Designing a minibinder for a DUF4783 domain-containing protein

The target is a DUF4783 domain-containing protein from Gammaproteobacteria.

Target sequence: MKNLYIILLFALSLNVYAEQSEKLEQLVKPVFELIEKGKYKNIASTALSKGAAIKYISPADLEQVDGEFENYFKIFGNYYSYKLIHEQGLKGDYWARWYLLKFERQPVVLYFEFYKPNDKWNVNALEIKTDIDDKIEEAGDYKISVIGLEDES

Starting binder sequence: HPRIRIRYRVPPDNLDFVLRKLREILLEKGRLTIAFEIPAGKNGFTPEEVVRRVRRVFADLPDFEVRVDAELSRSGRFIEVRIRVRRRS

Predicted structure:
Amino acid sequence: MKNLYIILLFALSLNVYAEQSEKLEQLVKPVFELIEKGKYKNIASTALSKGAAIKYISPADLEQVDGEFENYFKIFGNYYSYKLIHEQGLKGDYWARWYLLKFERQPVVLYFEFYKPNDKWNVNALEIKTDIDDKIEEAGDYKISVIGLEDES
Amino acid sequence: HPRIRIRYRVPPDNLDFVLRKLREILLEKGRLTIAFEIPAGKNGFTPEEVVRRVRRVFADLPDFEVRVDAELSRSGRFIEVRIRVRRRS
Repeated sequence: MKNLYIILLFALSLNVYAEQSEKLEQLVKPVFELIEKGKYKNIASTALSKGAAIKYISPADLEQVDGEFENYFKIFGNYYSYKLIHEQGLKGDYWARWYLLKFERQPVVLYFEFYKPNDKWNVNALEIKTDIDDKIEEAGDYKISVIGLEDES
Repeated sequence: HPRIRIRYRVPPDNLDFVLRKLREILLEKGRLTIAFEIPAGKNGFTPEEVVRRVRRVFADLPDFEVRVDAELSRSGRFIEVRIRVRRRS
């Protein structure tokens, strides 16, 4: 009797997630197209261009941030590829994605936060992180510290 | 409120290379603004040594004004570096 209700709630949750994923891909695609072409001048402005967030940044500040992004990407060397390494959040409302960018000289994480205040998803934050090695070490040390305490699977 | 952050950490072994790339960028664009972090501690640099290396990389460019700030982070684990270079008017 209640099994149908549980199946329906599960199906609705899957649909929200699939629709969300498609919209988030549309938001990040222009940024990755620039990176893949080696065109680093407008990374931050491109990321924010479709949402409300760009209204709350002065044109001068945005130009400065775009210039800083360009400088960092020129240091990393040749670009090779990217992959999504983690995502999490509040389904339908607020989401985060960690992308690994593979550059010749070093791994780089490009981090996005997205927000849906009403009926449209926007990019709400963008961050370059180059500390993935520290994060992997911290996670590994934590895992070793809890070996054999409760659940190993 | 949008948040845009850059956290660039430079291994001590790479500092000279990064500074040479920044010099190339300066010569190409005519100006440079950048911030990054370097690990401090047993195998790290001091803020004073970082400032010296930054100034040395640009020392032969009299047409440019170089501003460099280097400070230990609140945790003491990193040296926070900010560089601004622009052509003298």

Every structure and binding outcome described here is a computational prediction, not a measurement.

1. The first edit is I34F, on the binder's second strand, where isoleucine rests against the target's Tyr72. The edited design is predicted to bind more tightly and becomes the current lead. Phe34 keeps Tyr72 and also reaches Asn71 and Ile75, so the broad ring probably covers this stretch of target helix better. Elsewhere, the binder's Tyr8 and Asn14 gain hydrogen bonds to the target's Gln106 and Arg105, respectively.

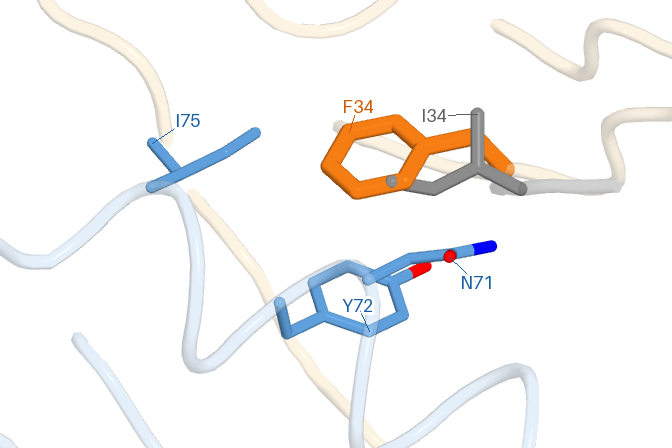
I34F beside the target's Asn71, Tyr72 and Ile75, with the old side chain in gray, the new one in orange and target residues in blue. Throughout, dashed lines are the polar contacts of just the one model drawn; a bond that most other predictions lack is treated as absent in the text.

2. F17L changes a residue in the binder's first helix whose ring lies against the target's Arg105. This edit is expected to hurt, and Phe17 stays. Leucine only grazes Arg105, and the hydrogen bond from the binder's Asn14 to that arginine disappears. A flat aromatic face is a good partner for arginine, which branched leucine probably cannot match.

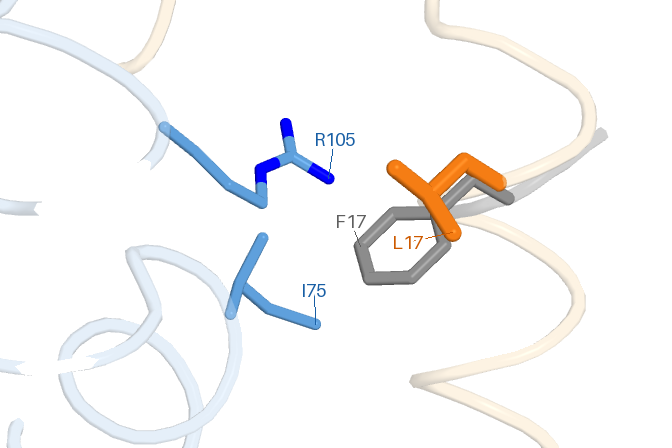
F17L with the target's Ile75 and Arg105.

3. This trial combines R3S and K29A. Arg3, on the binder's first strand, forms a salt bridge with the target's Glu113, touches Ala125 and pairs through its backbone with Asn124 and Leu126. Lys29, in the binder's first helix, makes a salt bridge with the target's Glu70 and a hydrogen bond to Asn71. Together the edits are predicted to weaken binding, and neither is kept. Ser3 still hydrogen-bonds to the backbone of Asn124 and Leu126, while Ala29 has no lasting contact. Losing the salt bridges may be the cost, although the binder's Arg5 takes over Glu113 and the two edits cannot be separated here.

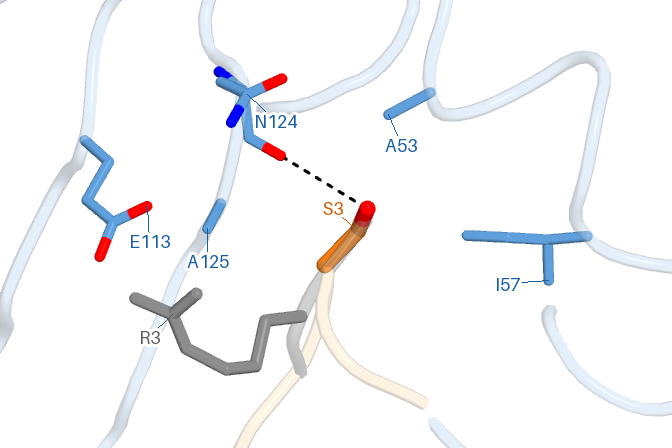
R3S with the target's Ala53, Ile57, Glu113, Asn124 and Ala125.

4. P2L sits in the loop at the binder's N-terminus, where proline touches the target's Ala53. Predicted binding is about the same, so the current lead stands. Leucine keeps Ala53 and extends to Leu48, but extra nonpolar contact at this possibly mobile end seems to be worth little.

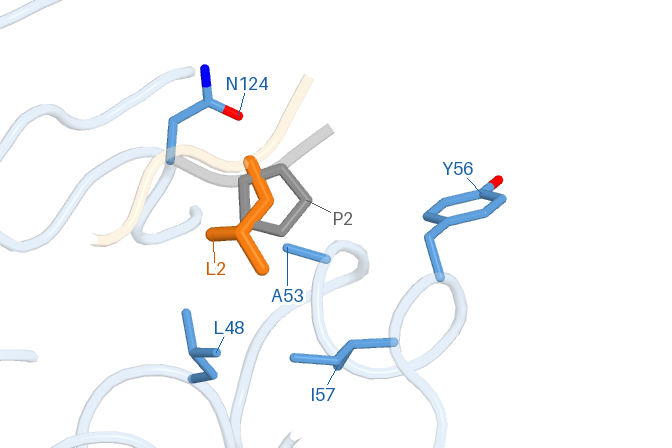
P2L with the target's Leu48, Ala53, Tyr56, Ile57 and Asn124.

5. Next comes L22I, at a binder helix position that only brushes the target's Ile75. The swap is expected to make little difference and is not carried forward. Isoleucine is just as marginal a contact, which probably explains why moving the branch point hardly matters. The binder's Phe34 also loses touch with the target's Asn71, at no evident cost.

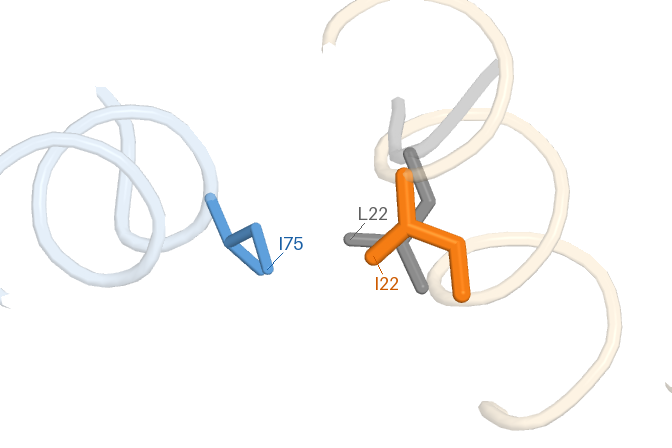
L22I near the target's Ile75.

6. F34V replaces the binder ring that spans the target's Asn71, Tyr72 and Ile75. The design is predicted to bind far more weakly, and Phe34 remains. Valine reaches only Tyr72. It is nonpolar and well suited to a strand, but appears too small to cover this surface.

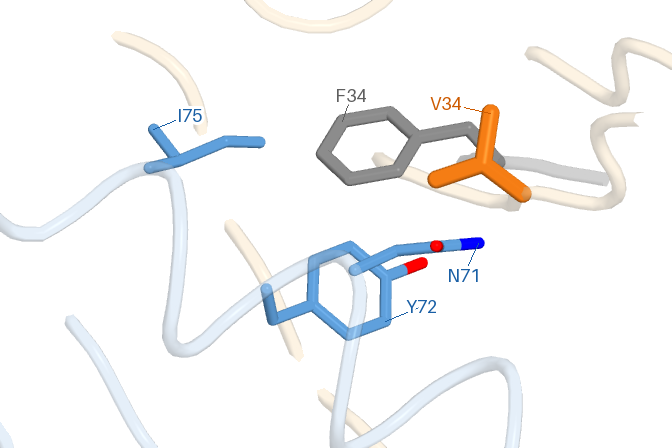
F34V with the target's Asn71, Tyr72 and Ile75.

7. Y8W alters the binder's first strand, where tyrosine nestles among the target's Tyr72, Ile75, Phe76 and Thr130 and hydrogen-bonds to Gln106. The edit is expected to hurt badly and is dropped. The prediction cannot place this binder on the target with confidence, so there are no new contacts to interpret. Tryptophan may be too bulky for the site, and it lacks tyrosine's hydroxyl.

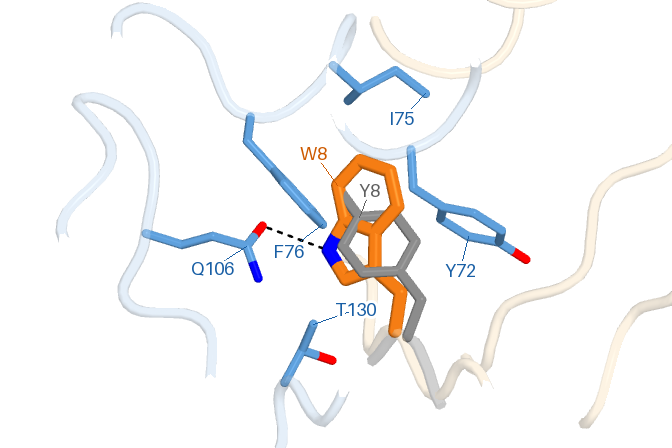
Y8W with the target's Tyr72, Ile75, Phe76, Gln106 and Thr130.

8. On the same binder strand, I6T changes a side chain surrounded by the target's Glu68, Phe69, Tyr72 and Ile128. Weaker binding is predicted, so Ile6 stays. Threonine still touches Phe69 and Tyr72, and even hydrogen-bonds to Tyr72, but no longer reaches Glu68 or Ile128. In this largely nonpolar setting, the new bond probably does not repay the lost packing and the cost of burying a hydroxyl.

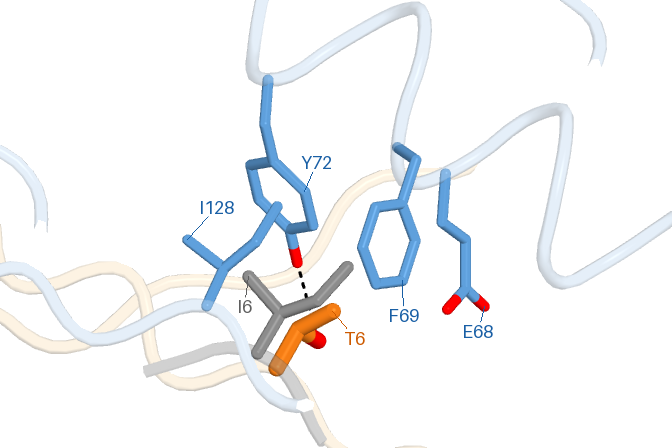
I6T with the target's Glu68, Phe69, Tyr72 and Ile128.

9. F34L returns to the binder phenylalanine lying across the target's Asn71, Tyr72 and Ile75. This version is predicted to bind much more weakly and is set aside. Leucine retains Tyr72 and Ile75, while the binder's Tyr8 loses its hydrogen bond to the target's Gln106. The contact changes look modest for so large a drop. Since isoleucine, valine and leucine all trail phenylalanine, the ring's size and flat shape seem to matter beyond simple hydrophobicity.

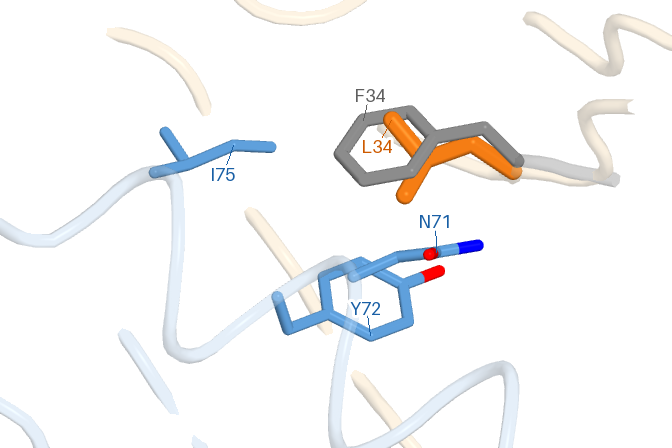
F34L with the target's Asn71, Tyr72 and Ile75.

10. P2G and R9A are tried together. The binder's Pro2 touches the target's Ala53, while Arg9, on the first strand, lies against Asp131, forms a salt bridge with Asp134 and makes a backbone hydrogen bond to Thr130. The pair is expected to hurt severely, and both edits are discarded. Gly2 makes no stable contact, and Ala9 keeps only the backbone bond. Glycine may loosen the N-terminus and alanine may leave too little side chain against the target, but neither can be blamed individually.

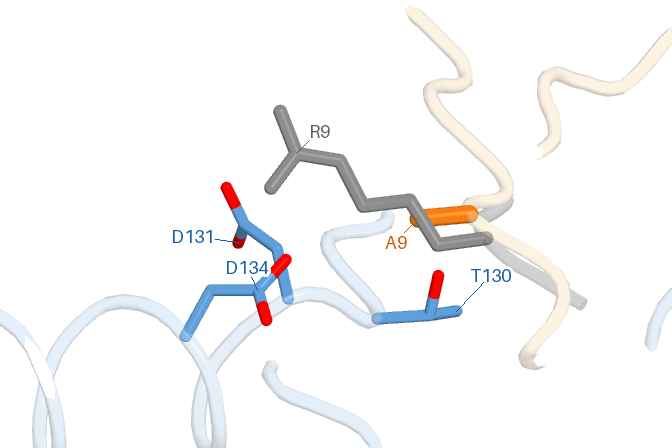
R9A with the target's Thr130, Asp131 and Asp134.

11. This trial pairs R7D with F17Y. The binder's Arg7 bonds through its backbone to the target's Ile128 and Thr130, forms a salt bridge with Asp131 and sits near the like-charged Lys135. Phe17, in the binder's helix, rests on the target's Arg105. The combination is predicted to bind more tightly, and both edits enter the current lead. Tyr17 keeps Arg105, adds contact with Ile75 and hydrogen-bonds to that residue's backbone. Asp7 preserves the strand pairing, gives up the salt bridge and trades the like-charge neighbor Lys135 for another, Glu127. Tyrosine's added contacts offer a plausible explanation, but neither edit is tested alone.

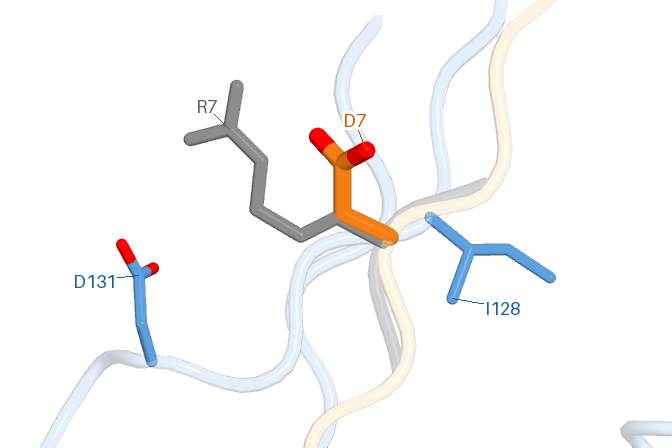
R7D with the target's Ile128 and Asp131.

12. Y8H replaces the binder tyrosine that contacts the target's Tyr72, Ile75, Phe76 and Thr130 and hydrogen-bonds to Gln106. Predicted binding falls sharply, so Tyr8 is retained. Histidine touches only Tyr72 and Thr130, and the bond to Gln106 is gone. With both a larger ring and a smaller, more polar one faring poorly, the site appears closely matched to tyrosine's shape and hydroxyl.

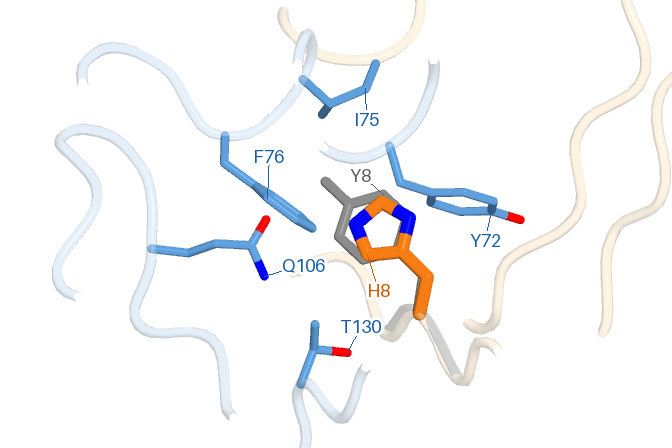
Y8H with the target's Tyr72, Ile75, Phe76, Gln106 and Thr130.

13. I4F lies early in the binder's first strand, where isoleucine meets the target's Val65 and Phe69. The edit is expected to help and joins the current lead. Phenylalanine keeps those partners and also reaches Ala44, Leu48, Ile57 and Leu126. They form a hydrophobic pocket that isoleucine probably left partly empty.

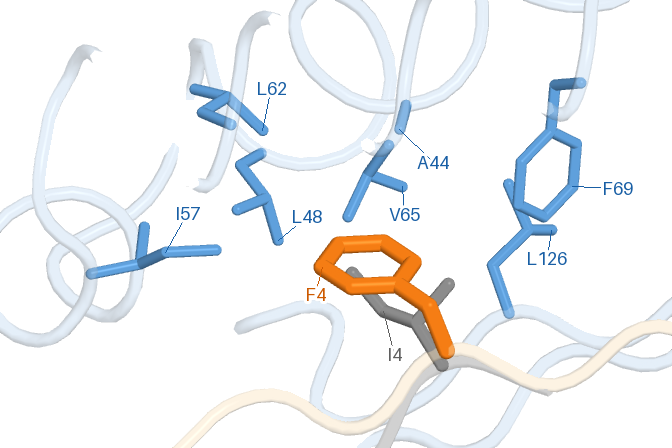
I4F with the target's Ala44, Leu48, Ile57, Leu62, Val65, Phe69 and Leu126.

14. A35D changes a residue on the binder's second strand whose backbone hydrogen-bonds to the target's Tyr72. No real change in binding is predicted, and Ala35 stays. Aspartate makes the same bond and finds no new partner. Because the contact runs through the backbone, the side chain probably has little influence on it.

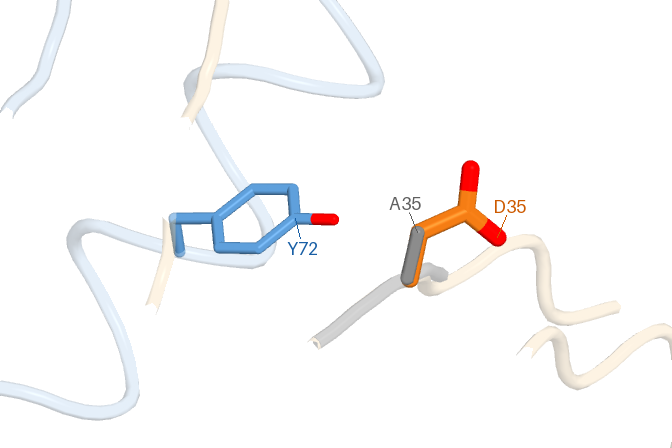
A35D beside the target's Tyr72.

15. K29M edits the binder lysine that forms a salt bridge with the target's Glu70 and a hydrogen bond to Asn71, close to the like-charged Lys74. The design is predicted to bind more weakly, leaving the current lead in place. Methionine only skims Glu70 and Lys74. It is similar to lysine in length, so the loss probably comes from removing the charged, hydrogen-bonding tip.

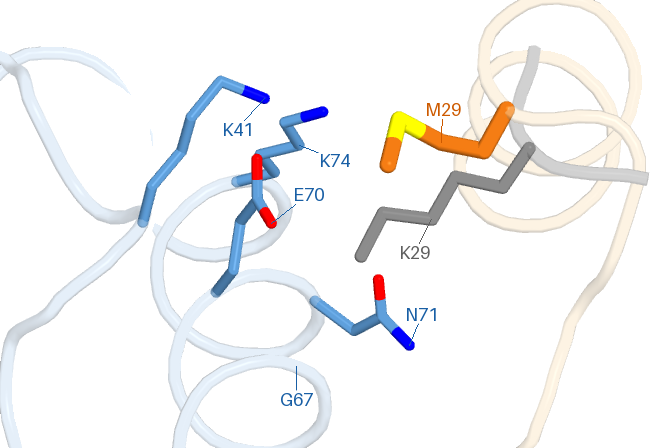
K29M with the target's Lys41, Gly67, Glu70, Asn71 and Lys74.

16. R9E reverses the charge of the binder arginine that touches the target's Asp131, forms a salt bridge with Asp134 and bonds through its backbone to Thr130. The edit is expected to be roughly neutral and is not adopted. Glutamate keeps the backbone bond but places a negative charge near Asp134. The contacts do not explain why this costs so little, though water may screen the charges. The result also suggests that losing this salt bridge does not by itself account for trial 10.

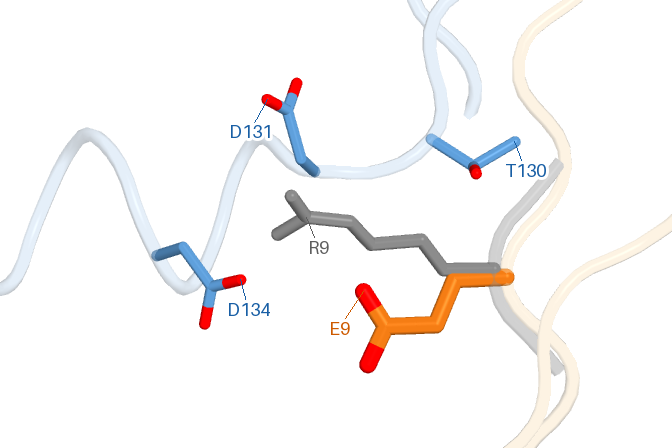
R9E with the target's Thr130, Asp131 and Asp134.

17. K29E reverses the charge of the binder lysine that engages the target's Glu70 and Asn71 near Lys74. This edit is expected to hurt, so Lys29 remains. Glutamate gains a salt bridge with Lys74, but faces the like-charged Glu70 and loses the bond to Asn71. As with methionine, giving up lysine's polar contacts is the likely cost, and a different salt bridge does not make up for it.

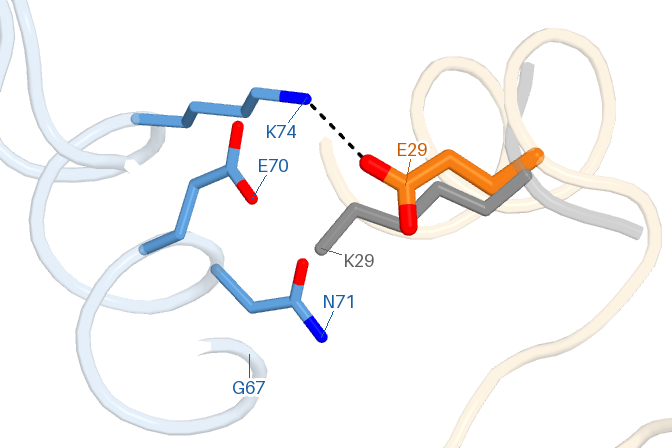
K29E with the target's Gly67, Glu70, Asn71 and Lys74.

The best design is the one from trial 13, carrying I4F, R7D, F17Y and I34F. It is predicted to bind far more tightly than the starting design, with a confidently modelled interface.

Final binder sequence: HPRFRIDYRVPPDNLDYVLRKLREILLEKGRLTFAFEIPAGKNGFTPEEVVRRVRRVFADLPDFEVRVDAELSRSGRFIEVRIRVRRRS

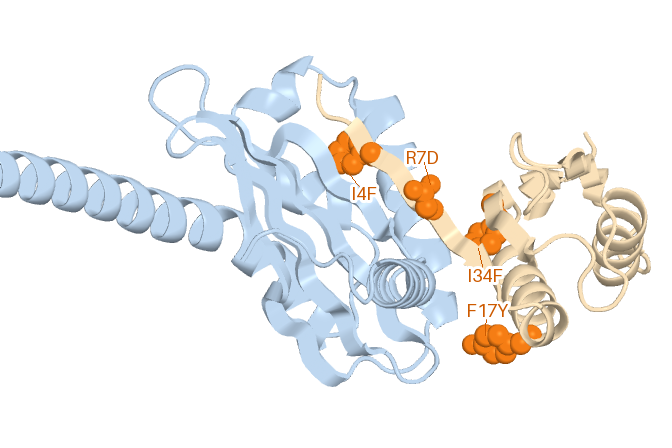
The final complex, with the target in pale blue, the binder in pale orange and the side chains that differ from the start as orange spheres.

The predictions favor a binder whose first strand pairs with the target's backbone from Asn124 to Thr130 and presents well-fitted side chains to the neighboring helices. Binder position 4 does best with phenylalanine in the pocket around the target's Leu48, Val65 and Phe69. Position 6 prefers nonpolar isoleucine to threonine, and position 8 calls for tyrosine, touching the target's Tyr72, Ile75 and Phe76 and bonding to Gln106.

Outside that strand, the predictions favor phenylalanine at binder position 34 against the target's Tyr72 and Ile75, an aromatic ring at 17 against Arg105, and lysine at 29 for Glu70 and Asn71. Tyr17 and Asp7 are supported only as a pair. Leucine at binder position 2, glutamate at 9, isoleucine at 22 and aspartate at 35 are each tolerated without predicted gain.

The changes to avoid, according to these predictions, are aliphatic side chains at binder positions 17 and 34, tryptophan or histidine at 8, threonine at 6, and removing or reversing the charge at 29. Trimming positions 2 and 9 together, or 3 and 29 together, is also expected to weaken binding.